The target is a bacterial DNA-binding helix-turn-helix protein.

Target sequence: MEKEKDINRIKVVLVEKKRTNKWLAEQLGKDPATVSKWCTNTSQPGLETLLEIARVLDVDIKELLNSTRDDVQLVRIQKQ

Starting antibody Fv, with heavy chain (HC) and light chain (LC) each numbered sequentially: VH: QVQLQESGPGLVKPSQTLSLTCSFSGFSLSTDDFGVGWIRQPSGKGLEWLAYIFSDGTTKYNPSLKSRLTISKDTSKNQVSLKITSVTAADTAVYFCARVQIMGFHYWGQGTLVTVSS VL: DIQMTQSTSSLSASVGDRVTITCRASQRINNFLAWYQQKPGKAVKLLIYYANTLRSGVPSRFSGSGSGTDYTLTISSLQQEDFATYFCQQSDVSPRTFGQGTKLEIK

Here is the predicted structure of the unmutated complex.
Amino acid sequence: MEKEKDINRIKVVLVEKKRTNKWLAEQLGKDPATVSKWCTNTSQPGLETLLEIARVLDVDIKELLNSTRDDVQLVRIQKQ
Amino acid sequence: QVQLQESGPGLVKPSQTLSLTCSFSGFSLSTDDFGVGWIRQPSGKGLEWLAYIFSDGTTKYNPSLKSRLTISKDTSKNQVSLKITSVTAADTAVYFCARVQIMGFHYWGQGTLVTVSS
Amino acid sequence: DIQMTQSTSSLSASVGDRVTITCRASQRINNFLAWYQQKPGKAVKLLIYYANTLRSGVPSRFSGSGSGTDYTLTISSLQQEDFATYFCQQSDVSPRTFGQGTKLEIK
């Protein structure tokens, strides 16, 4: 049936930054197993922790979340 | 409110095993996902990280010392222990335990001196 | 291992002075740099992490700067309680490594 999309992009950003789950866990001082569950979208960090992750990865917090919108609005703006 | 306290033998003979205990309060490794680690400082010298253990049981060791180090926890007692085997005079230092948090060690104990006498 | 070098082992200053302590890494550490304060018989205190983020409860006279391999801790107006030893520490690459320390003494 319907499979829900992953909520967070933490693993995607880690790969882009060439960092491991274990490295992130060390930076946050969090259990490596907890970080691994975030990376597989088995669980989600709280919003305050997501902000810390954004700081550690040096990205906008929005890059850590999948968009819930299509790019339809950008296409309309470009046609103006 | 977060406090850590080291205890150790004070004096250890060369070739023996050094055992240290970190007792902490203000957090729990059963309900919190922080790590606890050990750092040492020889007299008049810099700090050297040794090991840390997380609440999920994951351990990490300084590679230069890994073969001699064992870190463990007793969650019910709020304790973390470190053993260093085959000690020499080079292991004489003040030993600290600390809680690992974002990008650093945010809470430290006061340290305990261990002397390895030949 | 990344070697952290604090080129000055001891520094003398007076209350009210502006003090700068330096730390150099043997390779780029991408701002994963912390500063600690150590006084005899007391628990070590974290002052700054991520090169320039002041830990909550640390006086605003402390600040950090730098990037790449070169980092500094600045105390804008030295107070009596600031006489201590200061260590830098990198966390970019395991193992975490510390500088040798800079002792700040009364002039």

Every structure and outcome here reflects how a prediction sees the interface, and none comes from a lab measurement.

## Trial 1: LC 30, 32 and 92

LC N30D, F32W and D92G make the modelled interaction much weaker, so the starting design remains the parent, the best design so far. In the parent, LC Phe32 in CDR-L1 rests against target Trp23, Gln27 and Val56, while LC Asp92 forms a salt bridge with target Arg19. Glycine cannot supply that charge, and tryptophan may be too bulky, but the variant has no reliable pose to check.

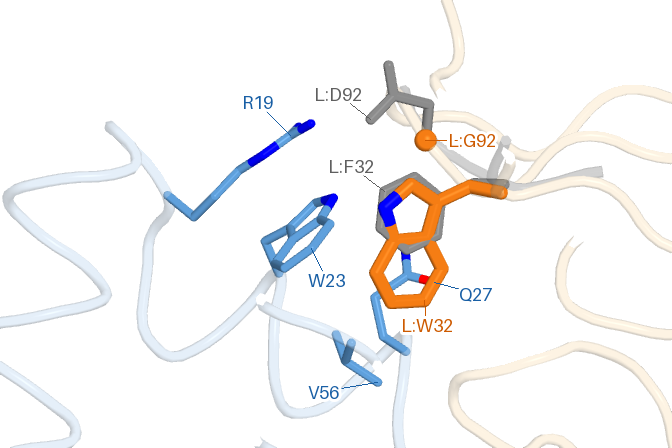
LC F32W and D92G overlaid on the parent's pose near target Arg19, Trp23, Gln27 and Val56, with old side chains gray, new ones orange and target residues blue. Each close-up shows one of several predicted models, with close polar atoms joined by dashes; some don't hold up in repeat predictions, and the text doesn't count them.

## Trial 2: LC 96

LC R96W comes out about level in the prediction and is not kept. The CDR-L3 arginine hydrogen-bonds to the backbone of target Glu26, whereas tryptophan lies against that residue. The new packing may roughly repay the lost bond.

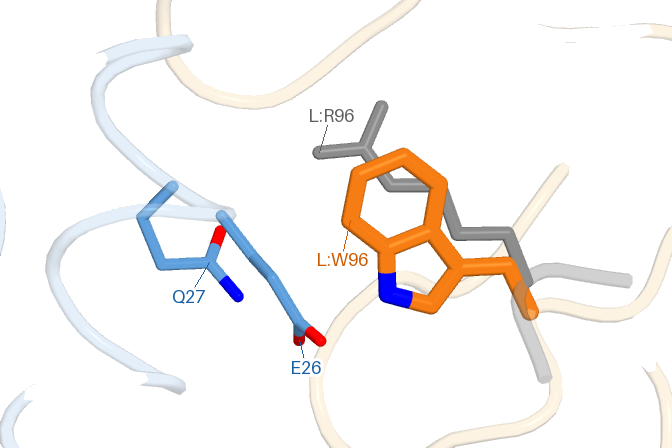
LC R96W beside target Glu26 and Gln27.

## Trial 3: HC 54 and 58, LC 32

With HC F54R, HC T58S and LC F32W, the design falls far behind the parent in the prediction. HC Phe54 in CDR-H2 normally covers the target's turn, from Gly29 to Pro32, and HC Thr58 also meets that proline. Both packing sites change along with LC Phe32, and the variant cannot be placed with confidence, so no single swap takes the blame.

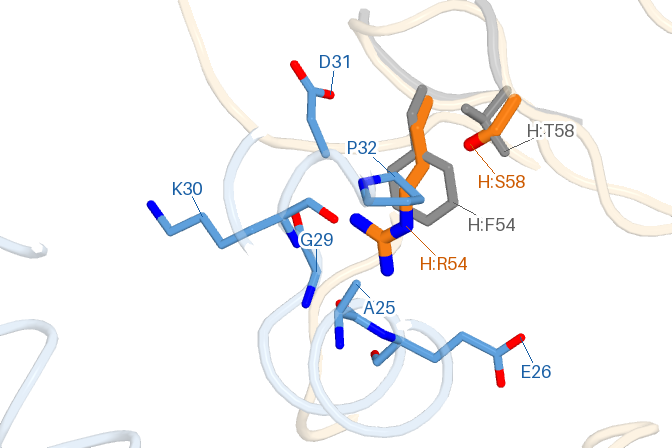
HC F54R and T58S overlaid on the parent's pose along target Gly29 to Pro32.

## Trial 4: HC 58 and 60, LC 32

The combination of HC T58I, HC K60N and LC F32L is far inferior by the score and is dropped. Asparagine cannot reproduce the salt bridge from HC Lys60 to target Glu26, and leucine offers target Trp23 no aromatic ring. Either could matter, as could the larger side chain beside target Pro32, but the pose is too uncertain to tell.

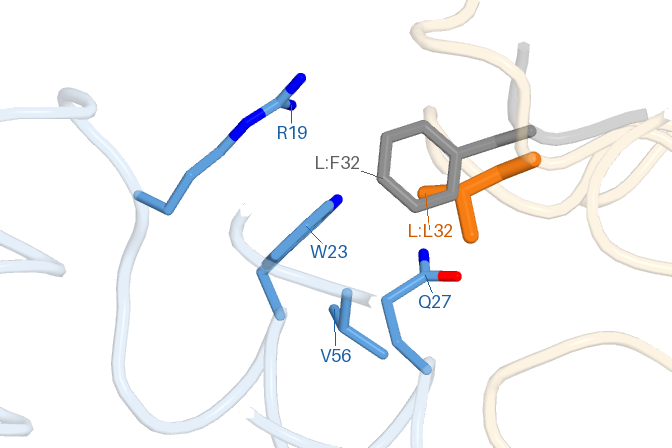
LC F32L overlaid on the parent's pose near target Trp23, Gln27 and Val56.

## Trial 5: HC 54

HC F54R alone greatly weakens the modelled interaction, and the parent stays. A flexible, charged chain replaces the flat ring over target Gly29 to Pro32, and no dependable pose remains. The turn probably needs a ring to lie against. This swap could be enough to explain trial 3.

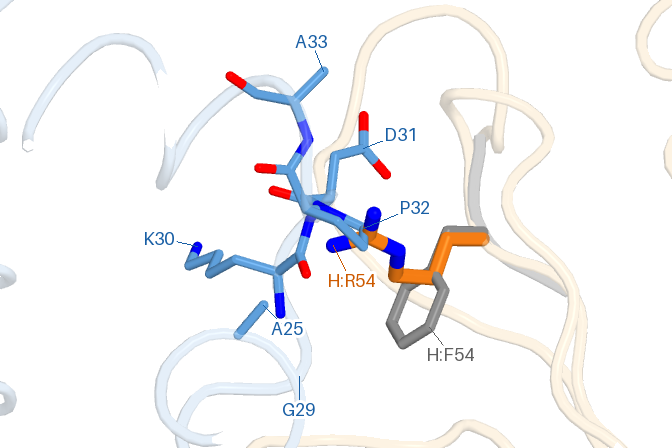
HC F54R overlaid on the parent's pose by target Ala25 and Gly29 to Ala33.

## Trial 6: HC 56

HC D56R comes out ahead in the prediction and becomes the parent. The CDR-H2 aspartate sits close to another negative charge, target Asp31. Arginine keeps the backbone hydrogen bond to that residue and adds a bond to target Thr34, although it approaches the positive target Lys37.

Relief of the acid pairing may help, but neighbours shift too. LC Arg96 gains a salt bridge with target Glu26, and HC Thr58 takes over from HC Ser55 in bonding to target Asp31.

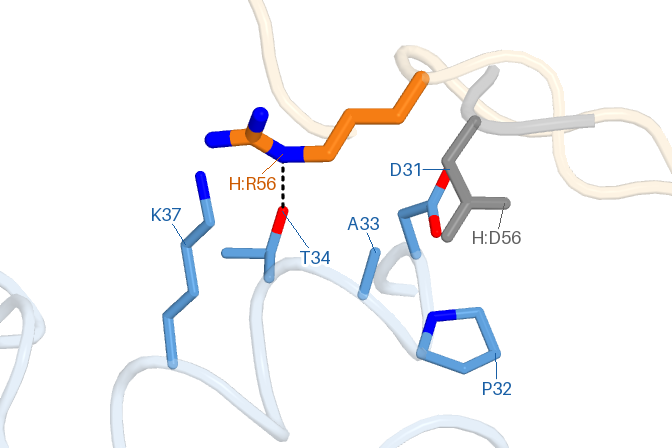
HC D56R with target Asp31, Thr34 and Lys37.

## Trial 7: HC 100 and 103, LC 32

HC V100R, HC M103L and LC F32L leave the design far behind the new parent in the prediction. In the parent's CDR-H3, HC Val100 touches target Gly29 and HC Met103 touches target Val56, while LC Phe32 meets target Trp23 and Gln27. Reshaping these nonpolar contacts and adding a charge may spoil the fit, though the variant's placement is unresolved.

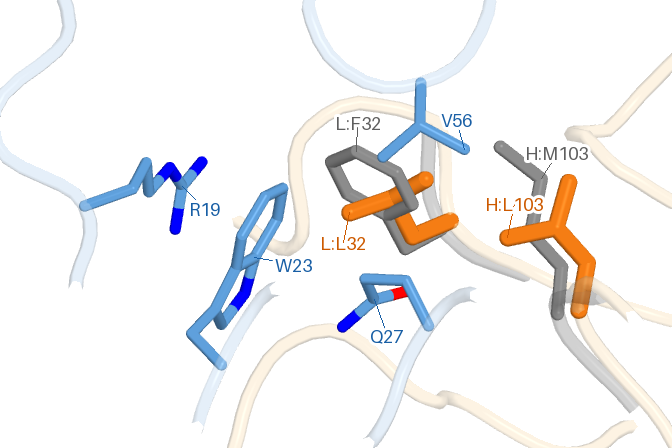
LC F32L and HC M103L near target Trp23, Gln27 and Val56.

## Trial 8: HC 33 and 34, LC 53

The modelled interaction gets much weaker with HC D33Y, HC F34A and LC T53D, and none is kept. The parent's HC Asp33 in CDR-H1 hydrogen-bonds to target Lys30 and Thr34, and LC Thr53 bonds to target Arg55. HC Phe34 hardly reaches the target but may support its own loop. Without a trustworthy pose, these effects cannot be separated.

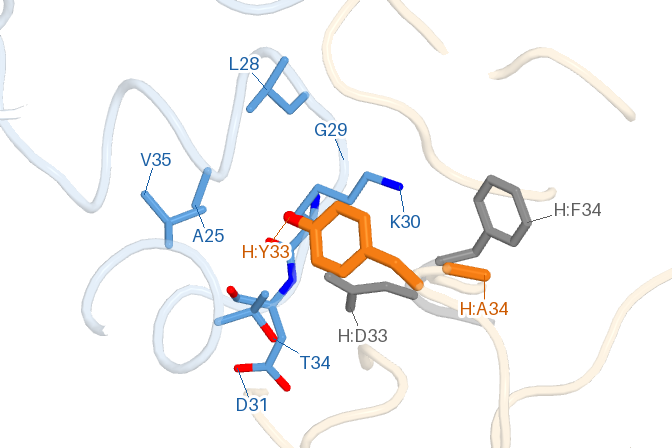
HC D33Y and F34A overlaid on the parent's pose near target Gly29, Lys30, Asp31 and Thr34.

## Trial 9: HC 35 and 52, LC 91

HC G35R, HC Y52F and LC S91G together are far inferior to the parent by the score. They remove the hydroxyls with which HC Tyr52 bonds to target Glu26 and LC Ser91 to target Gln27. They also put a long, charged side chain near target Gly29. Any of these might contribute, and no convincing pose emerges.

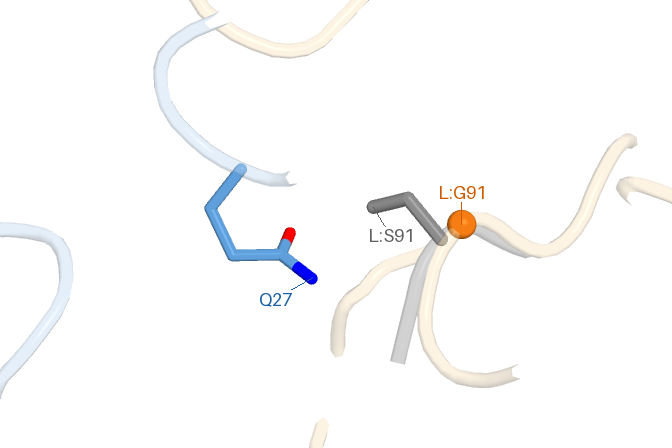
LC S91G overlaid on the parent's pose beside target Gln27.

## Trial 10: HC 103

On its own, HC M103T makes the modelled interaction much weaker and is discarded. HC Met103 pairs its backbone with that of target Gln27 and reaches target Val56. Short, beta-branched threonine may lose that reach or distort CDR-H3, though the prediction settles on no clear pose.

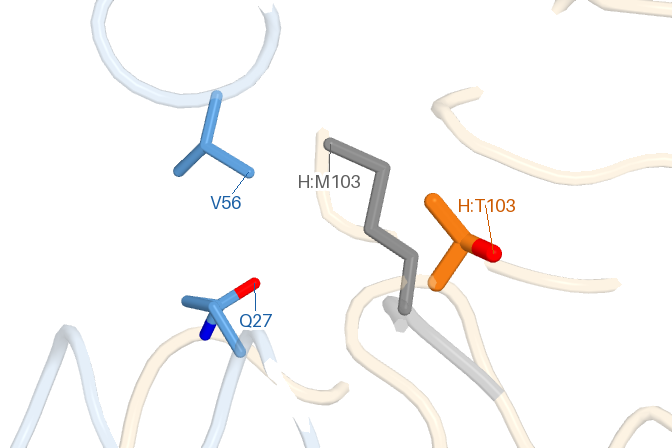
HC M103T with target Gln27 and Val56.

## Trial 11: HC 33 and 101, LC 92

The variant with HC D33N, HC Q101S and LC D92M trails the parent by a wide margin in the prediction. It removes negative charges beside target Lys30 and Arg19, including the one behind the LC Asp92 salt bridge, while HC Gln101 only grazes the target. Lost charge pairing is a plausible cause, with no reliable pose to support it.

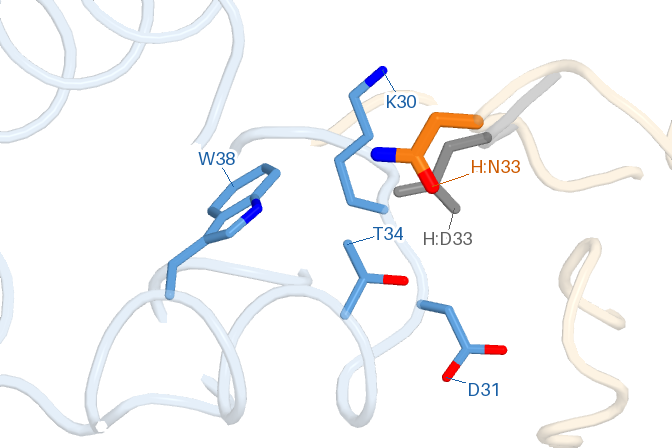
HC D33N overlaid on the parent's pose near target Lys30, Asp31 and Thr34.

## Trial 12: HC 54

HC F54V is inferior by the score, so phenylalanine stays. Valine still touches target Lys30 and Asp31 but loses Gly29 and Pro32. Hydrogen bonds also disappear elsewhere, including that from HC Tyr52 to target Glu26. The setback is milder than with arginine, suggesting that a small nonpolar group does part of the ring's job.

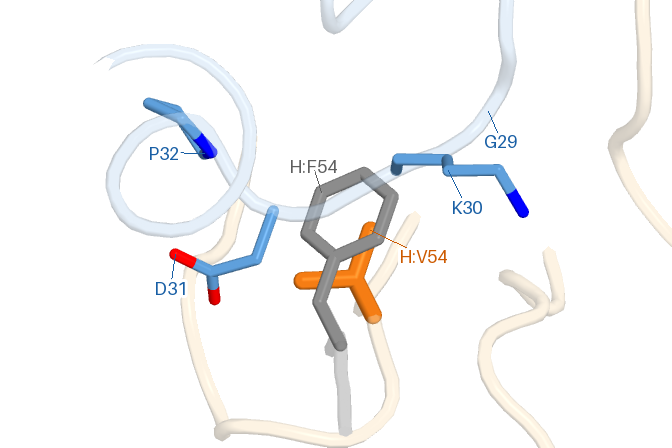
HC F54V against target Gly29 to Pro32.

## Trial 13: HC 52, 54 and 102

HC Y52H, F54Y and I102M leave the modelled interaction essentially unchanged, and the parent is retained. HC Tyr54 covers the same target residues as phenylalanine, consistent with a preference for a ring. HC His52 loses the bond to target Glu26, which LC Arg96 now leans against. HC Met102 keeps its backbone bond to target Leu28 and its contact with target Glu52, but leaves target Val56. Small gains and losses may cancel.

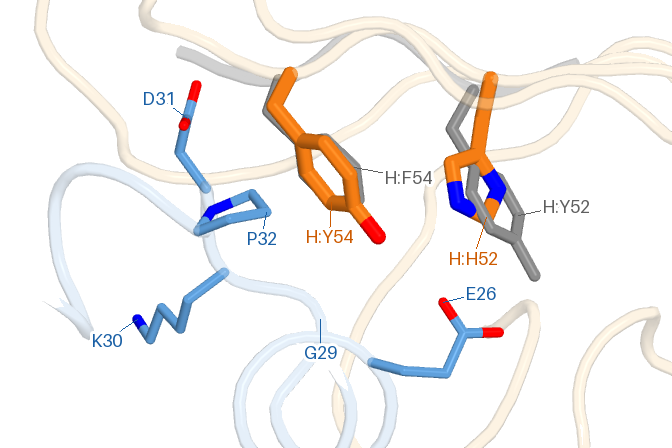
HC F54Y and Y52H near target Glu26 and Gly29 to Pro32.

## Trial 14: HC 55, LC 32 and 49

HC S55N, LC F32D and LC Y49T come out far behind in the prediction and are dropped. In the parent, HC Ser55 only brushes target Asp31, and framework LC Tyr49 makes no consistent contact. Suspicion therefore falls on the carboxylate replacing a ring beside target Trp23, but that swap is not isolated and the pose is uncertain.

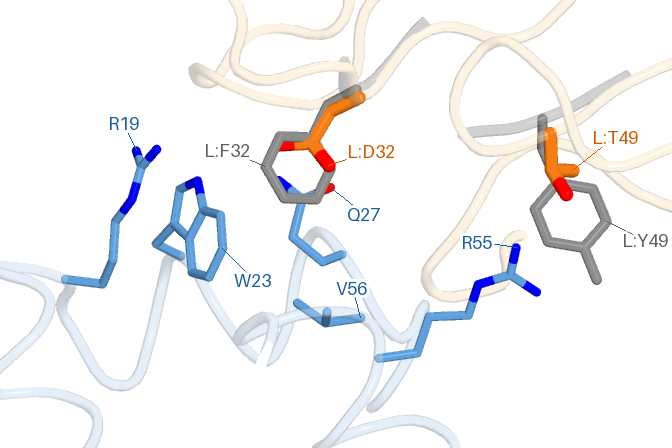
LC F32D and Y49T overlaid on the parent's pose near target Trp23, Gln27, Arg55 and Val56.

## Trial 15: HC 35 and 56, LC 92

With HC G35L, HC R56D and LC D92E, the modelled interaction gets stronger, and all three carry forward. Where glycine scarcely reaches the target, HC Leu35 in CDR-H1 fits against target Glu26 and Gly29, plausibly filling a gap. LC Glu92 preserves the salt bridge to target Arg19 and the backbone bond to target Trp23.

HC R56D undoes trial 6 and restores the like charge beside target Asp31. Arginine is thus dispensable in this combination, although the reversal itself may not help.

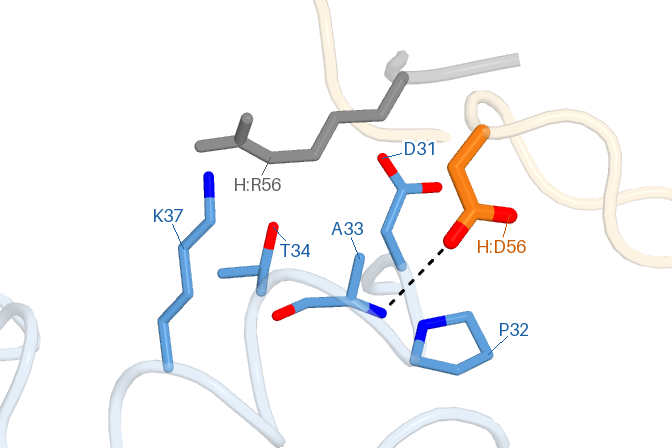
HC R56D with target Asp31, Ala33, Thr34 and Lys37.

## Trial 16: HC 60 and 101, LC 96

The design with HC K60G, HC Q101E and LC R96W is superior by the score and becomes the parent. Target Glu26 loses its salt bridge to HC Lys60 and trades a hydrogen bond from LC Arg96 for tryptophan packing. HC Glu101 stays at the margin. Target Lys22 gains contact with HC Tyr52 and a bond to the backbone of HC Thr59.

Less positive charge on the binder may let that lysine approach. Since LC R96W alone is neutral in trial 2, the gain probably depends on the other swaps or the changed parent.

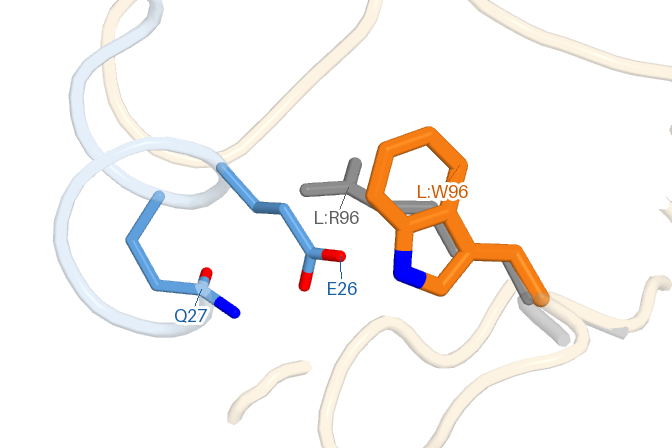
LC R96W next to target Glu26 and Gln27.

## Trial 17: HC 34, 58 and 102

HC F34H, T58I and I102W put the design far behind in the prediction, leaving the parent in place. Each new residue keeps its predecessor's contacts, including HC Trp102 with target Glu52. HC Ser55 loses a bond to target Asp31, and HC Asp56 no longer rests on target Ala33. These modest changes do not explain so large a drop.

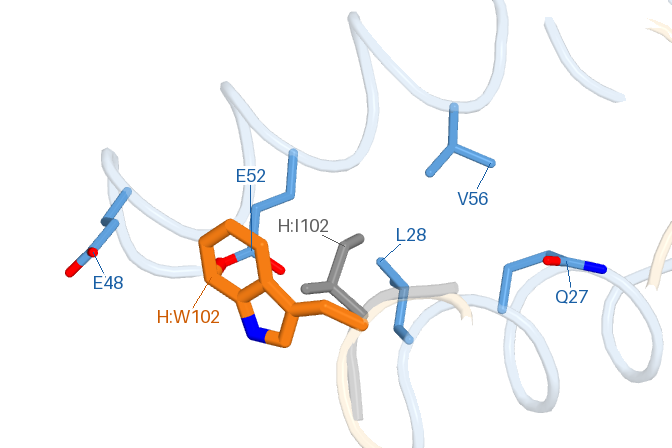
HC I102W near target Leu28, Glu48, Glu52 and Val56.

## Trial 18: LC 32

LC F32A weakens the modelled interaction and is not kept. Phenylalanine spans target Trp23, Gln27 and Val56, whereas alanine makes no lasting contact. This isolated swap suggests that the ring contributes by bridging two target helices.

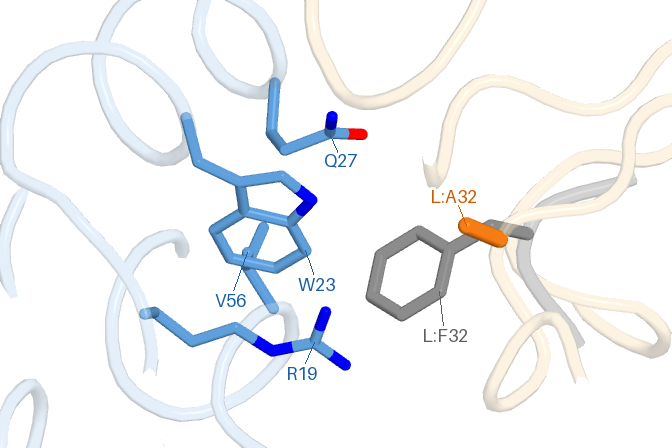
LC F32A facing target Trp23, Gln27 and Val56.

## The resulting design

The best design overall comes from trial 16 and is far ahead of the start in the prediction, with a confidently modelled interface. It carries HC G35L, K60G and Q101E, plus LC D92E and R96W.

Final sequence: VH: QVQLQESGPGLVKPSQTLSLTCSFSGFSLSTDDFLVGWIRQPSGKGLEWLAYIFSDGTTGYNPSLKSRLTISKDTSKNQVSLKITSVTAADTAVYFCARVEIMGFHYWGQGTLVTVSS VL: DIQMTQSTSSLSASVGDRVTITCRASQRINNFLAWYQQKPGKAVKLLIYYANTLRSGVPSRFSGSGSGTDYTLTISSLQQEDFATYFCQQSEVSPWTFGQGTKLEIK

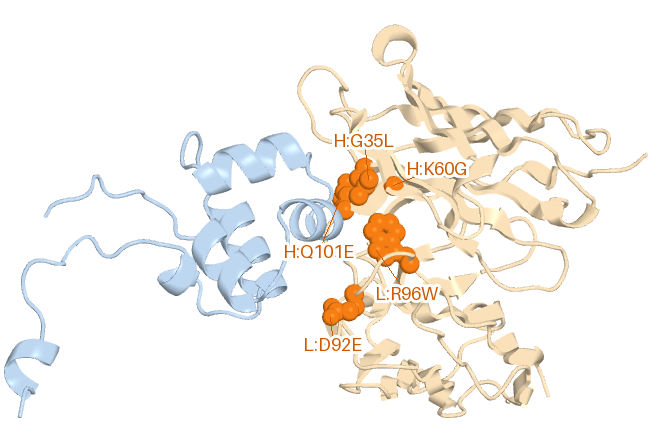
The whole final complex, with the target pale blue, the binder pale orange and side chains that differ from the start as orange spheres.

## What this target wants

The predictions favor aromatic rings at HC 54, over the target's turn, and at LC 32, against target Trp23, Gln27 and Val56, along with methionine at HC 103. Single swaps support all three positions. Shortening these side chains costs predicted binding strength, as does arginine at HC 54.

Evidence from combined swaps is less direct. It favors leucine at HC 35, an acid at LC 92 facing target Arg19, and tryptophan at LC 96 alongside HC Gly60 and Glu101. The best design also keeps hydrogen bonds from HC Asp33, HC Tyr52 and LC Ser91 to target Thr34, Glu26 and Gln27, respectively.

Charge preferences depend on context: HC 56 accommodates aspartate or arginine, and a salt bridge to target Glu26 is optional. The predictions favor preserving the rings and filling space beside the turn with a nonpolar side chain, while avoiding charged replacements at HC 54 and, less certainly, at HC 35, HC 100 and LC 32.